Mutating a nanobody against an alphaproteobacterial Ig-like protein

The target is an Ig-like domain-containing protein from Alphaproteobacteria.

Target sequence: MRNSLVFLAPLALAACADDPGESGDAAASVAQSSPASQVSDPQVNRWFYKRATQTVLFGPANSEGIVSLSCNLSLDEDDAMVAFQWLSAAQEGAEETVTVASGDRSVEFAVTGTASALGPDAIWNGEIAANDPAIAFLAAASEPLTFTLGNESVTTPADEAIDRVVTACN

Starting nanobody, numbered sequentially: EVQLVESGGGLVQPGGSLRLSCVGSGRFFDFKSMGWYRQAPGQEPEFLARISRKGRTEYADSVKGRFTISRDLAKSTVYLQMDYLKPEDTAVYYCNAQFRGWAGHAWGQGTQVTVSS

The structures and the effects of each mutation all come from computational prediction, not from measurement.

The first step, Lys32Glu in the nanobody's CDR1, is predicted to bind better. The lysine forms a salt bridge with target Glu127, whereas the glutamate lies against target Ser74 and hydrogen bonds to it. The pose shifts too, bringing binder Trp102 against target Ser116. A carboxylate is a good partner for a serine hydroxyl, so the new bond and the repositioning may together outweigh the lost ion pair. This design becomes the incumbent, the best so far and the base for further mutations.

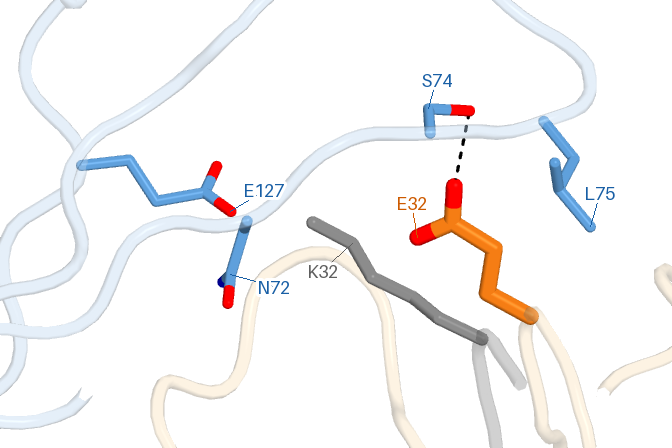
Lys32Glu near target Asn72, Ser74, Leu75 and Glu127, with the old side chain in gray, the new one in orange and target residues in blue. These views use one predicted model apiece and draw its polar contacts as dashes; the text counts only contacts that most of the models share.

Arg56Asp, in CDR2, is predicted to destabilize the complex severely. The arginine rests on target Leu75, and with aspartate there is no reliable binding pose. Aspartate offers little hydrocarbon to cover a leucine and would put a negative charge near target Asp76, either of which could be responsible. The incumbent stays.

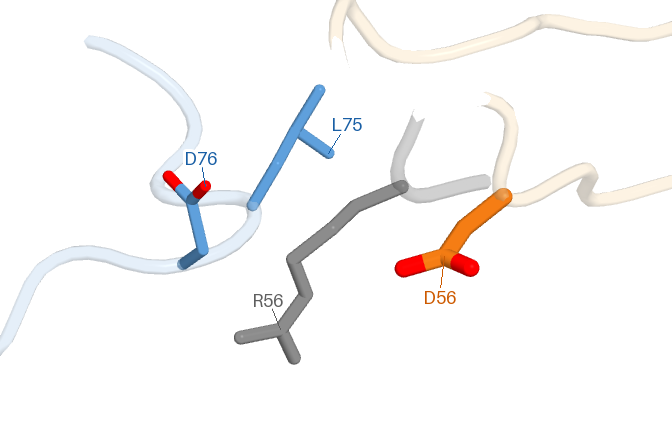
Arg56Asp with target Leu75 and Asp76.

Ser52Lys, also in CDR2, is predicted to bind far worse and is dropped. The serine sits against target Leu75 and hydrogen bonds to Asp76, while the lysine variant cannot be placed with confidence. A positive charge sounds attractive beside an aspartate, but there may only be room for a short side chain.

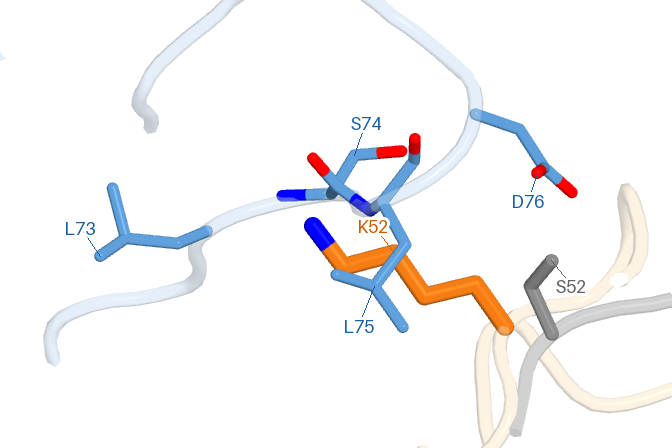
Ser52Lys laid onto the earlier pose, with target Leu73, Ser74, Leu75 and Asp76.

Next comes Glu32Asp + Ser52Glu + Gly101Ala + Gly104Arg, which is predicted to be very harmful. In the incumbent, Glu32 bonds to target Ser74 and Ser52 to target Asp76. In CDR3, the backbone of Gly101 bonds to target Asn125 and Glu127, and Gly104 grazes target Gln85. The variant has no dependable pose and is discarded. Putting an acid beside Asp76 is one suspect, but the blame cannot be divided among simultaneous mutations.

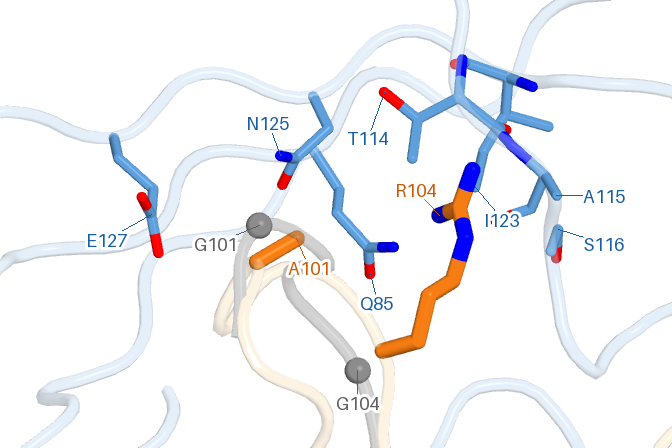
Gly101Ala and Gly104Arg laid onto the earlier pose, with target residues including Gln85, Asn125 and Glu127.

With Ala103Leu in CDR3, the nanobody is predicted to bind worse. The alanine nestles against target Ala83 and Gln85 and makes a backbone hydrogen bond to Asn125. The leucine, in a shifted pose, instead touches Ile123 and bonds through its backbone to Gln85. The likely reading is that a methyl group fits these target strands and a branched side chain displaces the loop. Alanine is kept.

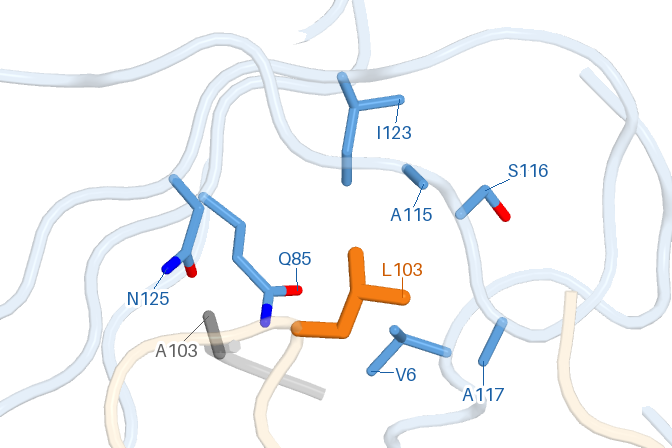
Ala103Leu with target residues including Gln85, Ile123 and Asn125.

Gly104Asn is predicted to be harmless, though no real help. Glycine only brushes target Gln85, and asparagine extends that faint contact to Thr55, Glu64, Ser68 and Leu118. The pose moves, and binder Ala103 reaches target Ser68. There seems to be space for a side chain here, but this small amide grips nothing firmly. The incumbent is unchanged.

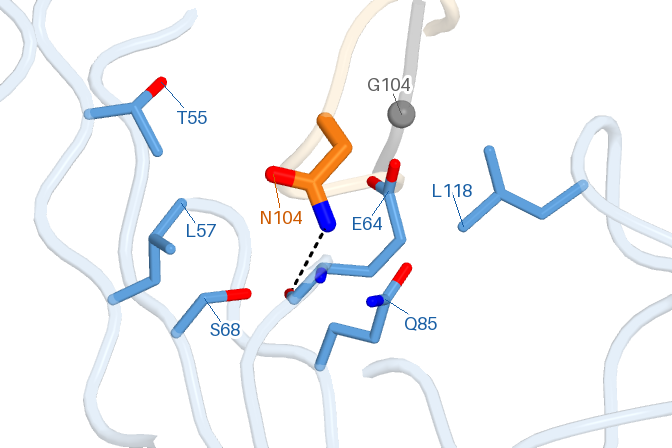
Gly104Asn with target Thr55, Leu57, Glu64, Ser68, Gln85 and Leu118.

For His105Glu, further along CDR3, the prediction is much worse binding. The histidine ring lies on Thr53 in a target helix, and the glutamate version yields no trustworthy pose. A flexible, charged side chain is plausibly a poor replacement for a flat ring against threonine, although this modest contact hardly explains the size of the loss. Histidine stays.

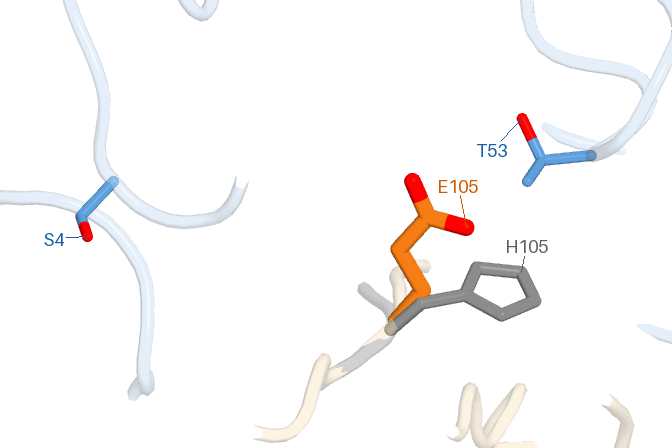
His105Glu with target Ser4 and Thr53.

The step Arg50Lys + Lys54Trp + Glu58Gln + Trp102Phe is predicted to destabilize the complex badly. In the incumbent's CDR2, Arg50 bonds to the backbone of target Leu73, Arg50 and Glu58 both lean on Leu75, and Lys54 lies against Asp76 with a backbone hydrogen bond to it. Trp102, in CDR3, covers target Thr114 through Ala117. No convincing pose survives. Most of these swaps look conservative, but they disturb separate parts of the interface at once, and none can be singled out. The set is rejected.

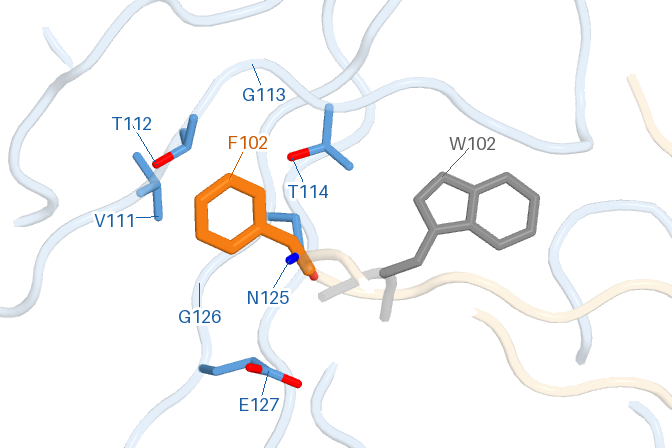
Trp102Phe laid onto the earlier pose, with target Val111 through Thr114 and Asn125 through Glu127.

Ser52Arg is predicted to be strongly harmful and is not kept. The serine's contacts with target Leu75 and Asp76 give way to an uncertain pose. Arginine normally pairs well with aspartate, so this result, like the lysine one, suggests that size matters more than complementary charge here.

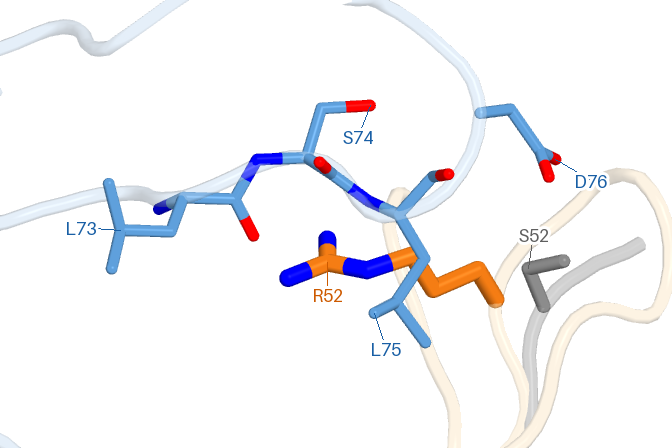
Ser52Arg laid onto the earlier pose, with target Leu73, Ser74, Leu75 and Asp76.

Arg50Met is predicted to bind much worse, so the incumbent holds. Arginine both covers target Leu75 and donates a hydrogen bond to the Leu73 backbone, and the methionine variant finds no well-defined pose. Methionine could supply the greasy contact, which hints that the guanidinium group, through its charge, reach or bonding, also matters.

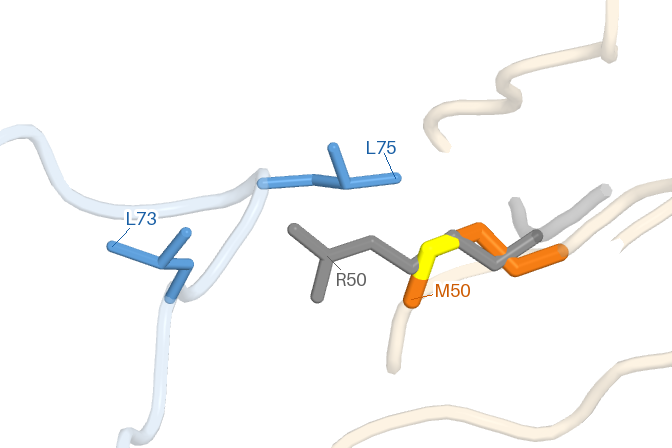
Arg50Met with target Leu73 and Leu75.

Trp102Glu is predicted to stabilize the complex. Tryptophan spreads over the target from Thr114 to Ala117, while glutamate touches Ser116 and hydrogen bonds to the backbone of Ala117. As the pose adjusts, binder Ala103 trades its contact with target Gln85 for one with Ser68. This stretch of small residues apparently rewards a well-placed backbone bond more than broad aromatic cover. The variant is the new incumbent, carrying Glu32 and Glu102.

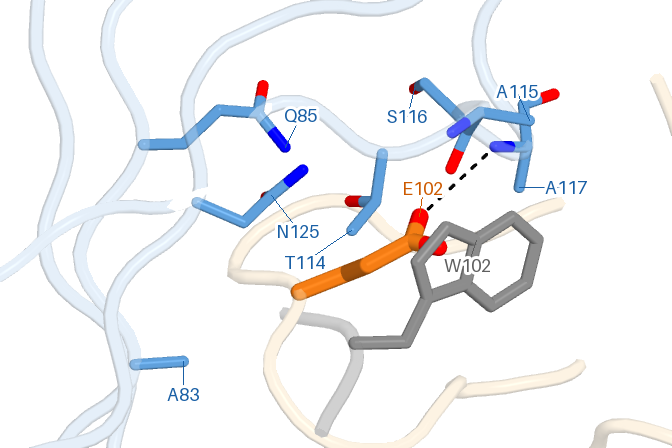
Trp102Glu with target Ala83, Gln85, Thr114 through Ala117 and Asn125.

Ser33Val, in CDR1, is predicted to bind far worse. The serine has no consistent target contact, and the valine only skims target Leu75. In the shifted pose, binder Val2 gains contact with target Ala117, but Arg50 loses its bond to the target's Leu73 backbone and Glu58 comes off Leu75. The damage may be indirect, through an unsettled CDR2, since the valine's own contact explains little. The incumbent remains.

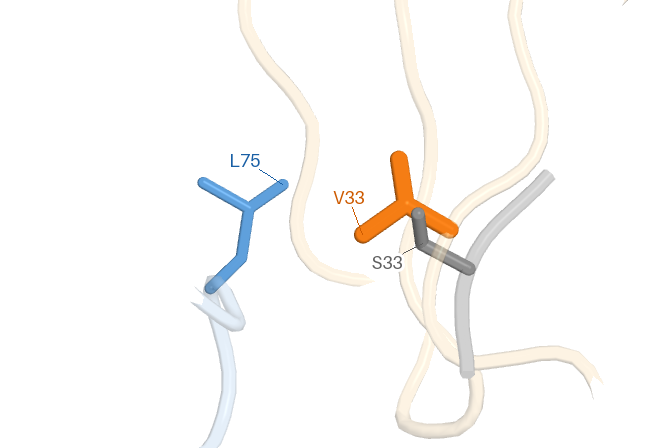
Ser33Val with target Leu75.

The combination Glu32Arg + Ser33Leu + Arg56Asn + Arg100Lys is predicted to be harmful. Arg32 still touches target Ser74, but swaps the hydrogen bond there for bonds to Asn72 and a salt bridge with Glu127. Leu33 newly meets target Leu73 and Leu75, and Asn56 keeps the Leu75 contact while bonding to that residue's backbone and to Asp76. Against this, Lys100 in CDR3 barely reaches target Glu127, where Arg100 has a salt bridge. The pose moves, binder Val2 engages target Ala117, and the Arg50 bond to Leu73, the Ser52 contact with Leu75 and the Gln98 bond to Asn72 all go. New contacts seem to come at the expense of established ones, with no single culprit. The set is dropped.

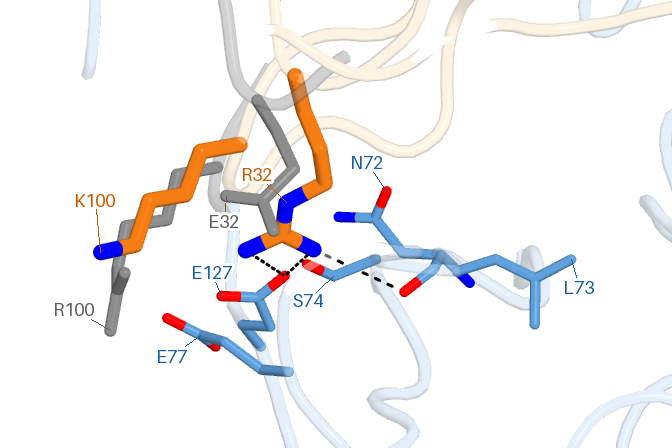
Glu32Arg and Arg100Lys with target Asn72, Leu73, Ser74, Glu77 and Glu127.

Arg50Pro is predicted to destabilize the complex heavily and is discarded. The arginine's hold on target Leu73 and Leu75 is gone, and no credible pose replaces it. Proline has neither the reach nor the charge, and it may also distort the nanobody's own strand.

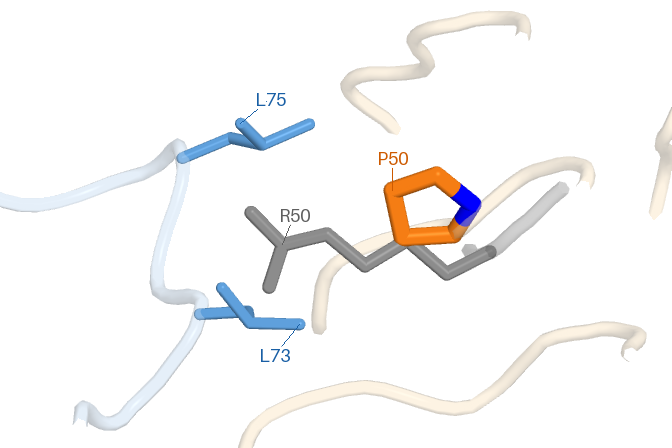
Arg50Pro with target Leu73 and Leu75.

Ser33Val + Met34Leu + Arg100Lys + Gly104Ile is predicted to be helpful. Val33 lightly touches target Leu73 and Ser74, and position 34 stays off the target with either side chain. Lys100 preserves the arginine's salt bridge to target Glu127. Where glycine hardly reaches target Gln85, Ile104 fits against Glu64, Gln85 and Leu118 and makes a backbone hydrogen bond to Gln85. With the change in pose, binder Glu32 gains a bond to target Asn72 and Gln98 settles against the same residue.

Isoleucine filling the space that asparagine only brushed is an appealing explanation, but no variant isolates it. Ser33Val, so damaging alone, is accommodated here, and Arg50 again loses its bond to Leu73, so that bond is evidently not essential in every context. The whole set passes into the incumbent.

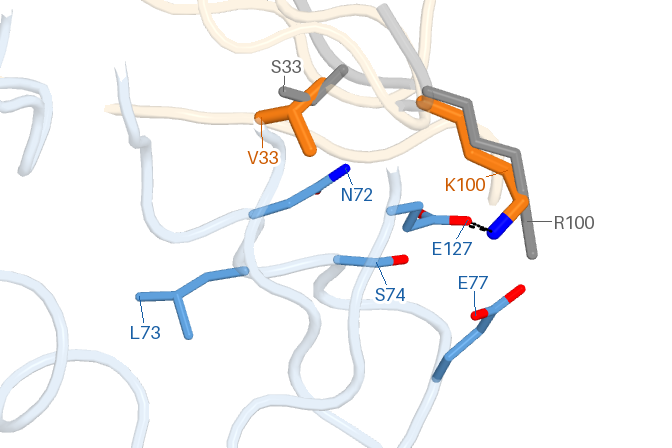
Arg100Lys and Ser33Val with target Asn72, Leu73, Ser74, Glu77 and Glu127.

Gly101Phe is predicted to bind worse. The glycine lies lightly along target Asn72, Ala83, Phe84 and Asn125 through Glu127, whereas the phenylalanine presses on Glu127. The shifted pose adds hydrogen bonds from binder Val2, Arg27 and Glu102 to the target's Ala115 to Ala117 stretch. It also costs the Lys100 salt bridge with Glu127, the Glu32 bond to Asn72 and the Ile104 contact with Gln85. The ring probably levers CDR3 away from a close fit, and glycine is retained.

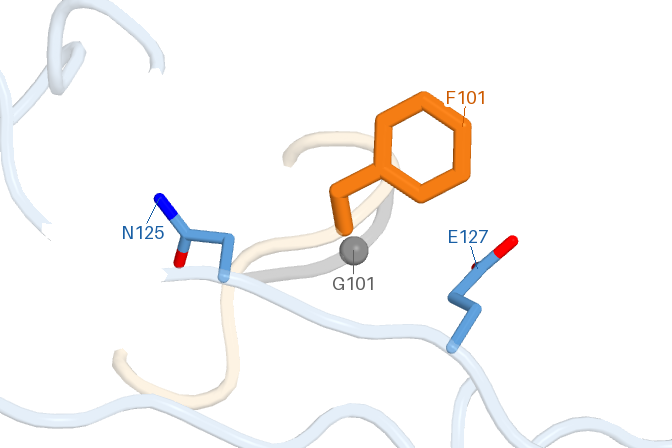
Gly101Phe with target Asn125 and Glu127, the old binder laid onto the new pose.

The best design overall is Lys32Glu + Ser33Val + Met34Leu + Arg100Lys + Trp102Glu + Gly104Ile. It is predicted to bind far better than the starting nanobody, with a confidently modelled interface.

Final sequence: EVQLVESGGGLVQPGGSLRLSCVGSGRFFDFEVLGWYRQAPGQEPEFLARISRKGRTEYADSVKGRFTISRDLAKSTVYLQMDYLKPEDTAVYYCNAQFKGEAIHAWGQGTQVTVSS

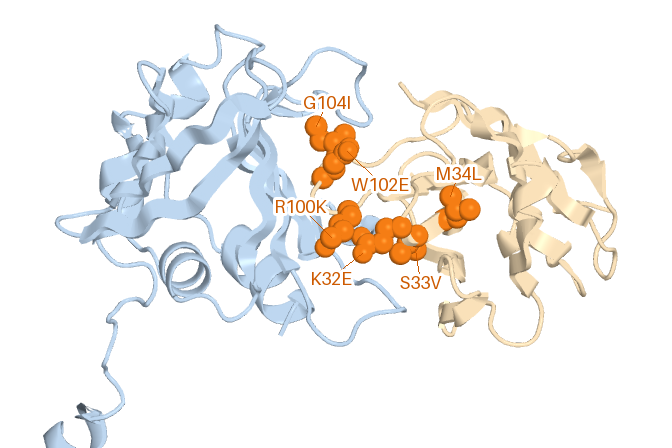
The whole final complex, with the target in pale blue, the binder in pale orange and side chains that differ from the start as orange spheres.

Around the target's Asn72 to Asp76 segment, the predictions favor Arg50, Arg56 and Glu58 covering Leu75, a small Ser52 and the Lys54 backbone bonding to Asp76, and Glu32 bonding to Asn72 and Ser74, even with target Glu77 nearby. In CDR3 they favor a positive residue at 100 for target Glu127, small residues at 101 and 103, and glutamate at 102 for the Ala117 backbone. Isoleucine at 104 suits the patch around target Gln85 and Leu118, though it is supported only as part of a set. The ring of His105 is best left on target Thr53, alongside framework Tyr37 and Trp107.

The changes the predictions disfavor are long charged side chains at 52, aspartate at 56, glutamate at 105, bulk at 101 or 103, replacing Arg50, and valine at 33 without its accompanying mutations. Extra contacts are a poor guide on this target when they pull the nanobody off the ones it already has.